# Editing a minibinder against small ribosomal subunit protein bS6

The target is small ribosomal subunit protein bS6: MKYYEIVLMIHPDKSDKVKVFISNYNRFIVEKKGKVHRTEDWGRRQLAYPIKKLQKAHYILMNIELSSNYIHEVRKKIQFDNFIIRHLIMCTTKNNITPSIMMNAVKEQQQEKRLSPVTNRSLVS

The starting minibinder is: QNDEDREYYKNFLEFFADVLEDPLEPIPKHSGNEEDYYEAQEEILEIIYEFVKKYKLSASEIVFIAEKLEKFLKEINEELNQ

This is the structural model for those sequences.
């Protein structure tokens, strides 16, 4: 059994189906006698440059525990998924269940966004 | 081992393929220098990947650092173009 961290970039038109998407992958991992330890939804993010002519992608993070014999099947499922634009799979030594550095950055950006409109209108001299 | 490392490296390269194949920025037209340009890009990605292996970075950390670096480079480019 090894730990893996997976980033998925999903076509933005499927943002409303992300929960079903995550559930399907969770089921697939469990069927292979694996475990899902952390799932994060980073939301739709603006891309610095277009990918496949798309300006945004929906980012998902998954931390799984799985036998190395089955990781190829996970990679294959991802590769045949037409709604996944890009993916990154890294083997890790830690079972990390705390919020990722990216999730913390996403939360900070959302808080700044809410304050910035108010600050610009109310407090800007 | 070596086959596993090749798979992770290939995945890393594919994840960042848009950096190498971005059609919005035309490749500089250098007579005879296109091969050197691509060689430099591949060499940079190899260096970054060795850093990833050395420090055992997770996928989320790789994405975070890439976004920070991209932001930093845009700020430098804006300063140089002023």

All structures and binding effects described here are computed, and none has been measured.

## Trial 1: Ser60Ala

Ser60, in the binder's third helix, hydrogen bonds to target Glu5 through both backbone and side chain, and rests against target Trp42 and Leu61. With Ser60Ala, computed binding goes down, so the starting design remains the template. Alanine keeps the backbone bond and the packing, which points to the missing hydroxyl as the likely cost.

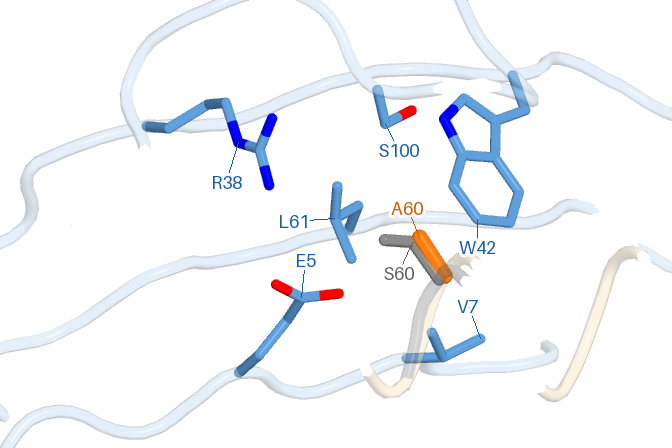
Ser60Ala near target Glu5, Trp42 and Leu61, with the old side chain in gray, the new one in orange and target residues in blue. Only one of the repeated predictions is pictured each time, with dashes for its possible hydrogen bonds; some don't hold up in repeat predictions, and the text doesn't count them.

## Trial 2: Asn11Arg

Binder Asn11, in the first helix, hydrogen bonds to target Arg75 and His87 and to the backbone of His87 and Ile89, while leaning on Leu88. Asn11Arg is predicted to be very harmful and is dropped. The binder no longer docks convincingly. A long, positive side chain probably fits poorly so close to the target's backbone and Arg75.

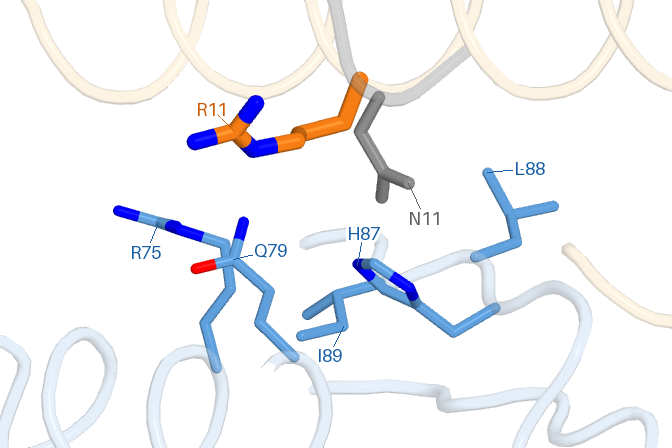
Asn11Arg with target Arg75, His87, Leu88 and Ile89.

## Trial 3: Asn11Arg and Ser58Asn

Asn11Arg, at the contact with the target's His87–Ile89 strand, is now paired with Ser58Asn, in the loop before the binder's third helix, where the serine hydrogen bonds to target Glu5. The pair underperforms badly in silico and is discarded. Again there is no reliable placement. Since the arginine does this alone, we learn little about Asn58.

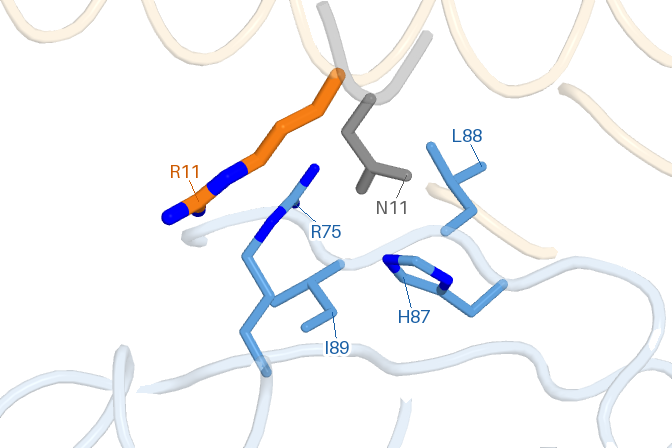
Asn11Arg beside target Arg75 and His87 through Ile89.

## Trial 4: Phe15Tyr and Pro26Asp

Both edits fall in the binder's first helix. Phe15 lies against target Met9, Arg86, His87 and Leu88, whereas Pro26 makes no lasting contact. Computed binding goes up sharply, and this design becomes the template.

Tyr15 sits on target Arg86 and Leu88, and Asp26 stays clear of the interface. Elsewhere, binder Pro23 meets target Tyr49, binder Val63 meets target Tyr59, and binder Lys74 bonds to the backbone of target Ala48. Some contacts go, including the bond from binder Asn11 to target His87. The binder seems to settle a little differently, perhaps because a more polar ring suits the neighborhood of Arg86, but the two edits cannot be credited separately.

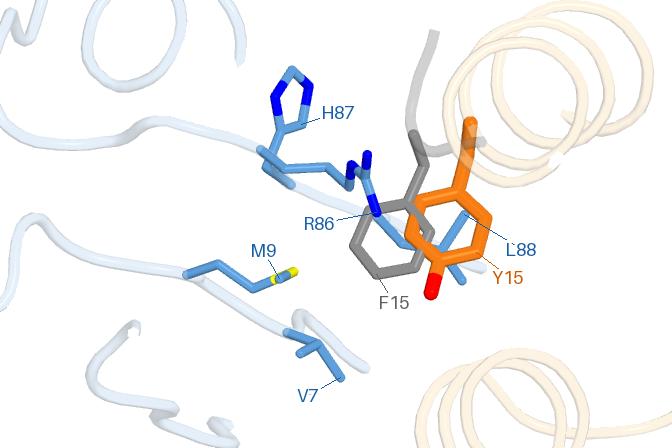
Phe15Tyr among target Met9, Arg86, His87 and Leu88.

## Trial 5: Glu7Gln and Phe64Val

In the template, Glu7 of the first helix touches target Arg75, and Phe64 of the third covers target Ile101 and Met102. Together the edits are predicted to be harmless, though with no gain they are not kept. Gln7 lies against target His72, and Val64 only grazes Met102. The ring's packing may be dispensable, or new contacts, such as a hydrogen bond from binder Glu4 to target Tyr4, may compensate.

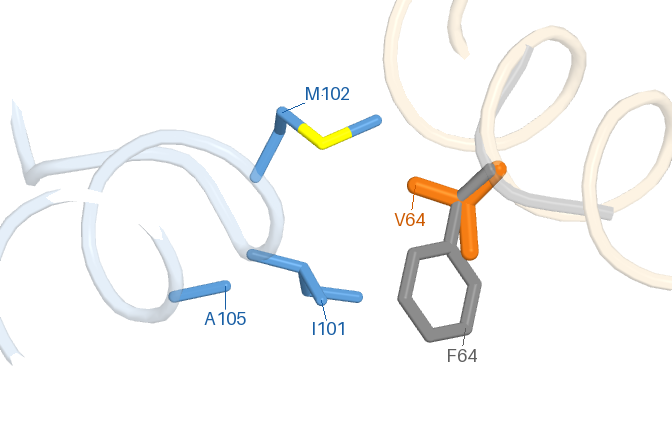
Phe64Val facing target Ile101, Met102 and Ala105.

## Trial 6: Ser58Asn and Glu67Trp

Binder Ser58 hydrogen bonds to target Glu5, and Glu67, in the third helix, forms a salt bridge with target Arg45. Replacing both is expected to hurt, and the template stands. Asn58 touches Glu5 without the bond, while Trp67 lies against target Arg45 and Met102. An indole offers surface but no countercharge, which could explain the loss, although either edit may contribute.

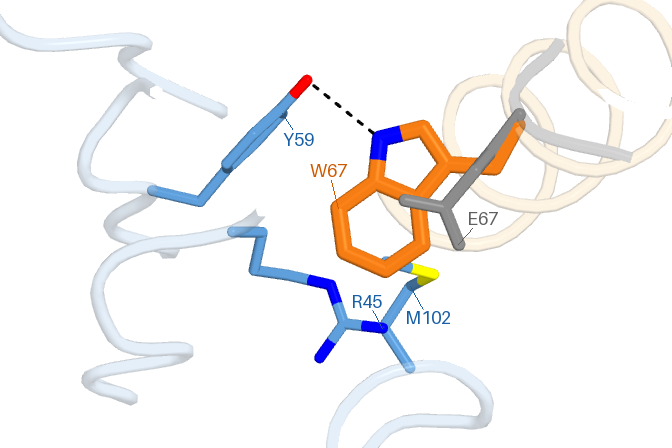
Glu67Trp with target Arg45, Tyr59 and Met102.

## Trial 7: Asn11Gln

Asn11Gln lengthens the binder side chain that hydrogen bonds to the backbone of target Ile89. Computed binding is essentially unchanged, and the asparagine stays. Gln11 only brushes target Arg75, Leu88 and Ile89. That particular bond therefore seems expendable when the replacement is another neutral amide.

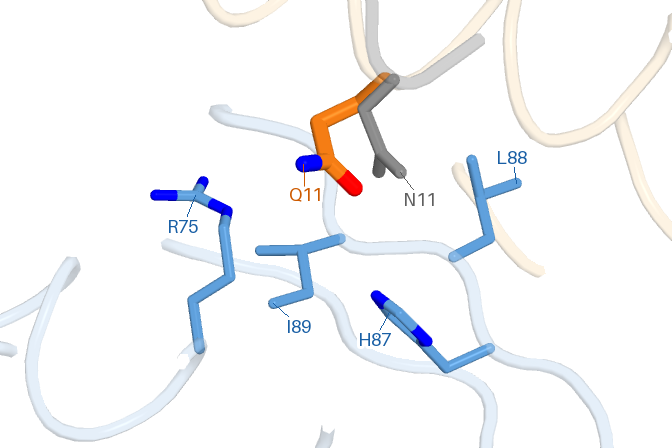
Asn11Gln next to target Arg75, His87, Leu88 and Ile89.

## Trial 8: Ser60Ala

Ser60Ala returns on the current template, where the binder's serine still bonds to target Glu5 and contacts Trp42 and Leu61. This time it is predicted to be neutral, and it is not adopted. As in trial 1, alanine loses only the side-chain bond. The contacts do not explain the different outcomes, so the hydroxyl is not a consistent requirement.

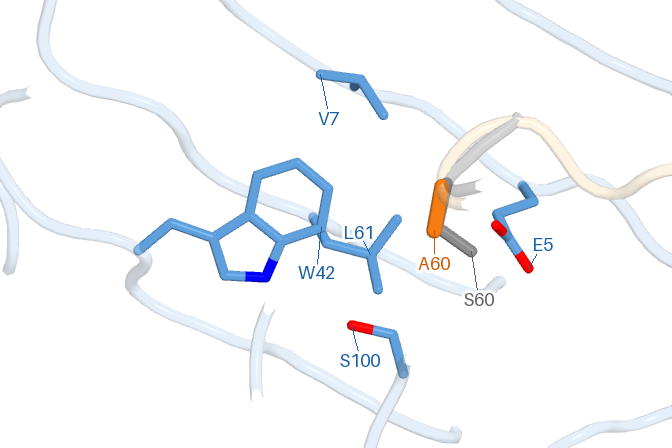
Ser60Ala alongside target Glu5, Trp42 and Leu61.

## Trial 9: Tyr15Glu

Tyr15Glu puts an acid in place of the binder ring that rests on target Arg86 and Leu88. Computed binding drops steeply, and the tyrosine is retained. No dependable complex emerges. Glutamate might in principle pair with Arg86, but it probably cannot replace a broad ring over the nonpolar Leu88.

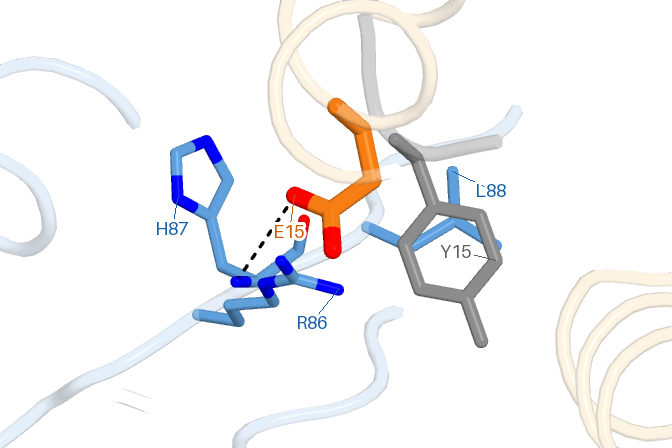
Tyr15Glu by target Arg86, His87 and Leu88.

## Trial 10: Tyr15Ala and Ser58Ala

Alanine replaces both binder Tyr15, over target Arg86 and Leu88, and binder Ser58, which bonds to target Glu5. The result falls far short of the template in silico and is set aside. Its position on the target is uncertain. Given trial 9, losing the ring is the likelier cause, though Ser58Ala is not tested alone.

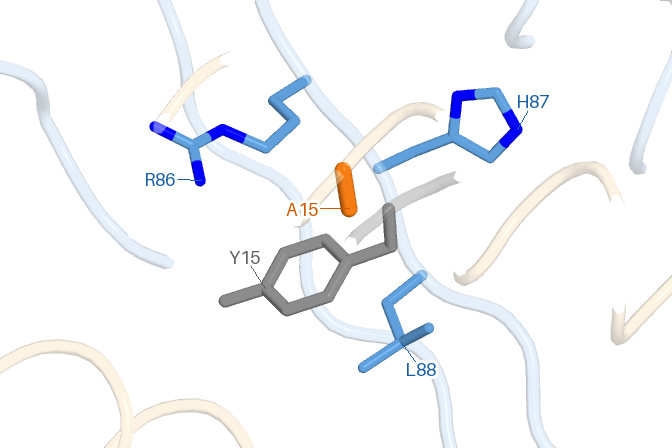
Tyr15Ala opposite target Arg86, His87 and Leu88.

## Trial 11: Glu67Gly

Glu67Gly removes the binder side chain that pairs with target Arg45. The edit is expected to hurt severely and is rejected. Gly67 holds no stable contact, and binder Asn77 loses its hydrogen bond to target Tyr49. The missing salt bridge is the obvious suspect, and glycine may also loosen the helix.

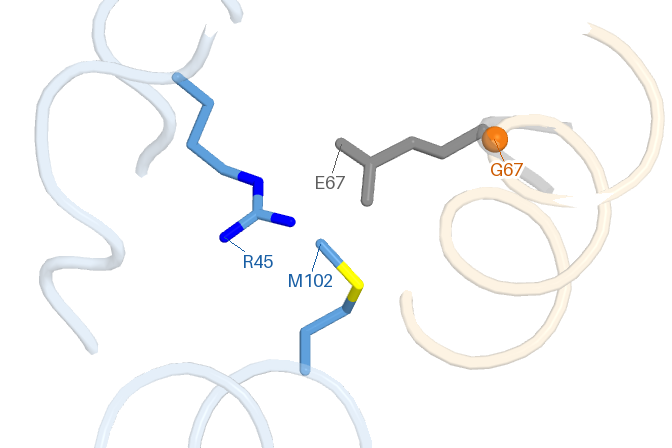
Glu67Gly with target Arg45 and Met102.

## Trial 12: Val19Leu

Val19, in the binder's first helix, just reaches target Arg86. Val19Leu underperforms in silico, so valine stays. Leucine makes no closer contact with Arg86. Binder Tyr15 gains target Met9, and binder Glu70 and Lys74 gain target Ala48, while the Lys74 backbone loses its bond to target Tyr49. These mixed changes offer no clear explanation.

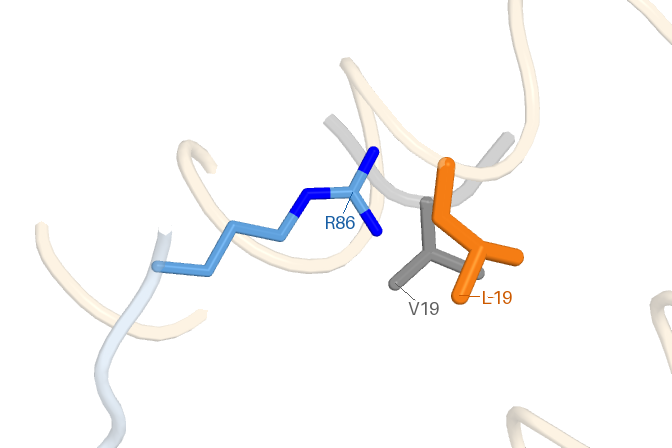
Val19Leu near target Arg86.

## Trial 13: Glu67Asp and Leu73Val

Two side chains in the binder's third helix are shortened: Glu67, the partner of target Arg45, and Leu73, which skims target Tyr49. The combination is predicted to be harmless but no better, leaving the template as it is. Asp67 keeps the salt bridge, and Val73 still skims Tyr49. At position 67, charge appears to matter more than length.

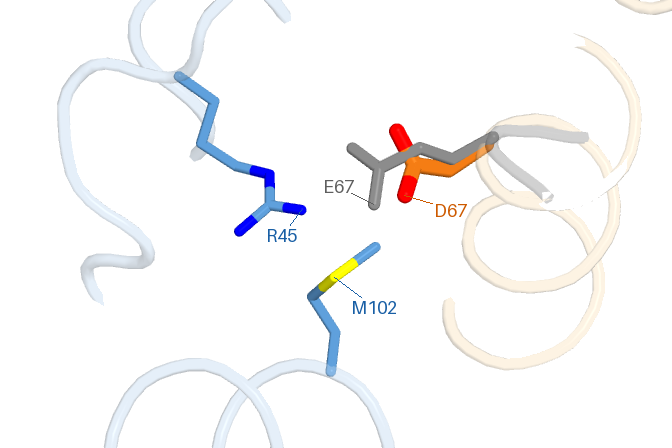
Glu67Asp facing target Arg45 and Met102.

## Trial 14: Glu70Val

Binder Glu70, also in the third helix, lies against target Tyr49. Computed binding goes down with Glu70Val, which is not carried forward. Valine still touches Tyr49, but binder Tyr15 loses target Arg86, binder Val63 loses target Tyr59, and binder Lys74 loses its backbone bond to Tyr49. A branched side chain, less comfortable in a helix, may shift the fit.

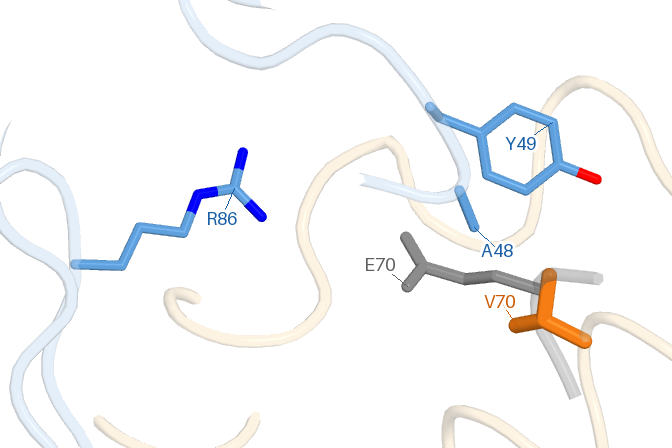
Glu70Val with target Ala48, Tyr49 and Arg86.

## Trial 15: Val63Phe

Val63 extends from the binder's third helix to target Val7 and Tyr59. Val63Phe is predicted to do a great deal of harm and is dropped. The model finds no convincing way to seat the binder. Both residues are hydrophobic, so size is the probable problem: a phenyl ring may hold the helix off the target's sheet.

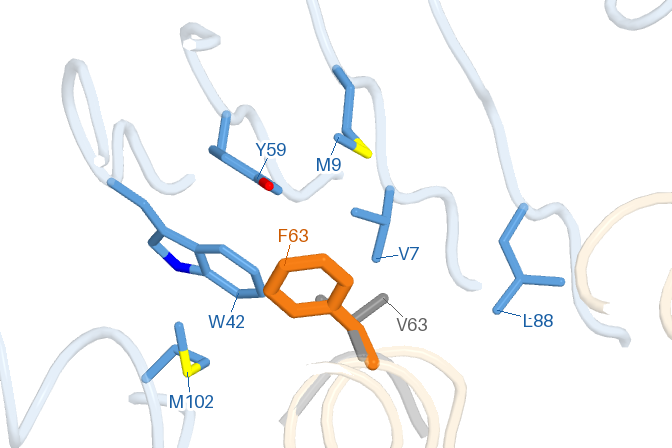
Val63Phe surrounded by target Val7, Trp42, Tyr59, Leu88 and Met102.

## Trial 16: Glu70Trp

Glu70Trp places a large aromatic where the binder's glutamate meets target Tyr49. This design underperforms the template in silico and is not kept. Trp70 contacts target Ala48 and Tyr49, and binder Asp18 and Val19 replace Asp22 and Pro23 against Tyr49. As with Val70, binder Val63 loses target Tyr59. Since two very different nonpolar residues both fare worse, the acid itself may be useful, though it shows no salt bridge.

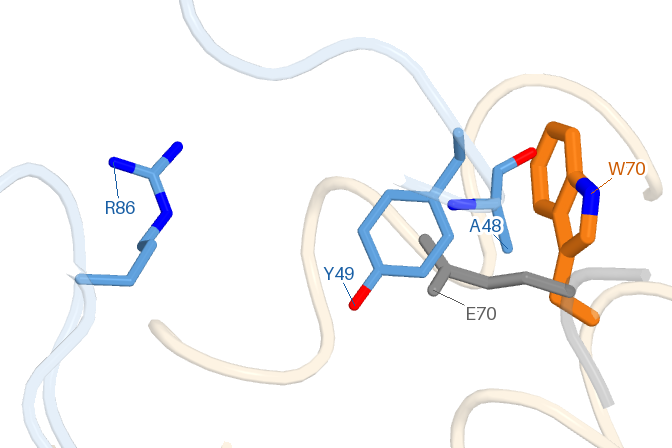
Glu70Trp beside target Ala48, Tyr49 and Arg86.

## Trial 17: Glu67His

Glu67His exchanges the binder's acid opposite target Arg45 for a mostly neutral ring. Computed binding falls a long way, and the glutamate remains. His67 touches and hydrogen bonds to target Tyr59, but the salt bridge is gone. Together with the glycine, tryptophan and aspartate variants, this suggests that Arg45 needs a negative partner.

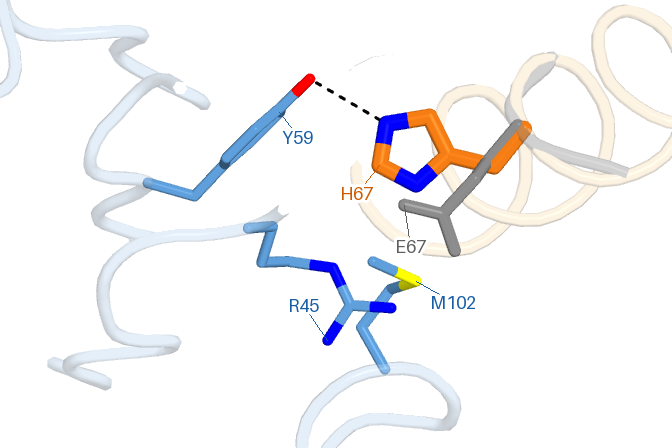
Glu67His among target Arg45, Tyr59 and Met102.

## Trial 18: Asn11Leu

Asn11Leu puts a nonpolar residue of similar size where the binder bonds to the backbone of target Ile89. It is expected to hurt greatly, and the template is unchanged. The docking becomes unreliable. With glutamine tolerated and arginine not, the site seems to prefer a polar, uncharged group; leucine may cover backbone atoms that need a hydrogen-bonding partner.

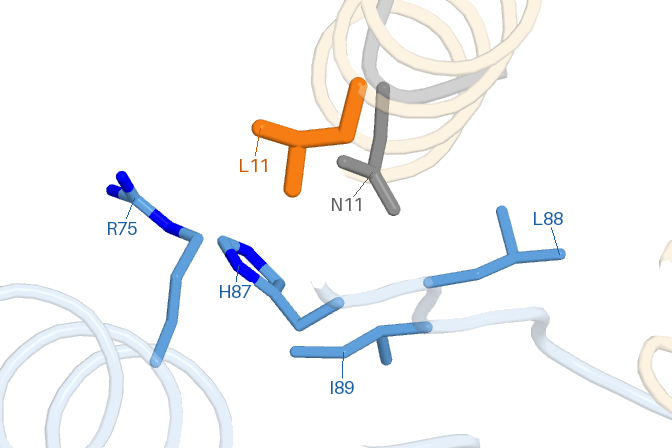
Asn11Leu against target Arg75, His87, Leu88 and Ile89.

## Trial 19: Ser58Lys

Ser58Lys puts a long, positive side chain in the binder loop, where serine hydrogen bonds to target Glu5. The edit outperforms the template in silico and is carried forward. Lys58 lies along Glu5 without that bond, while binder Tyr9 gains target Met90 and binder Lys74 gains target Ala48. Attraction to Glu5 may help, but no salt bridge appears and the like charge of target Arg38 is close, so the reason is uncertain.

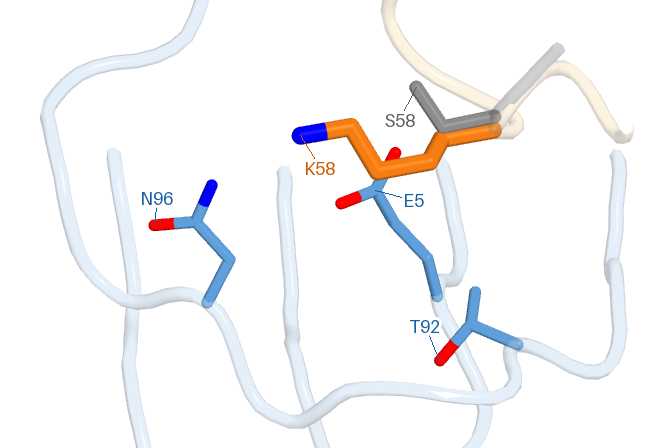
Ser58Lys with target Glu5, Thr92 and Asn96.

## The resulting design

The best design of the run carries Phe15Tyr, Pro26Asp and Ser58Lys. Its interface is modelled with confidence, and its predicted binding is far better than that of the starting design.

Its sequence is: QNDEDREYYKNFLEYFADVLEDPLEDIPKHSGNEEDYYEAQEEILEIIYEFVKKYKLKASEIVFIAEKLEKFLKEINEELNQ

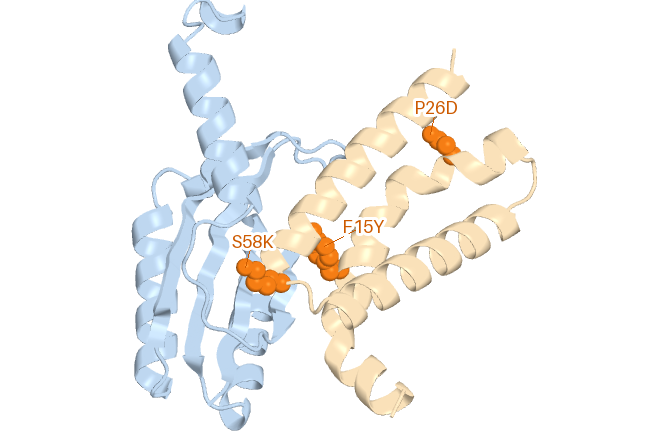
The final complex, with the target in pale blue, the binder in pale orange and the side chains that differ from the start as orange spheres.

## What this target wants from a binder

The predictions favor a binder whose first and third helices lie across the target's sheet. On the first helix, they favor an aromatic at position 15 over target Arg86 and Leu88, with tyrosine in the best design, and a neutral amide at 11 beside target Ile89. On the third, they favor a compact hydrophobic residue at 63 against target Val7 and Tyr59, and an acid at 67, glutamate or aspartate, for target Arg45.

Around target Glu5, lysine is preferred to serine at binder position 58, and the backbones of binder Ala59 and Ser60 supply hydrogen bonds. Serine is the safer choice at 60. Binder Ala59 and Ile62 cover target Leu88 and Met90, and binder Asp18 pairs with target Arg86, though these positions were never varied. Binder positions 7, 64 and 73 look more forgiving, on the evidence of paired edits.

The predictions argue most strongly against arginine or leucine at 11, losing the ring at 15, a bulky ring at 63 and losing the charge at 67. They also disfavor leucine at 19 and valine or tryptophan at 70, where added nonpolar character does not improve computed binding.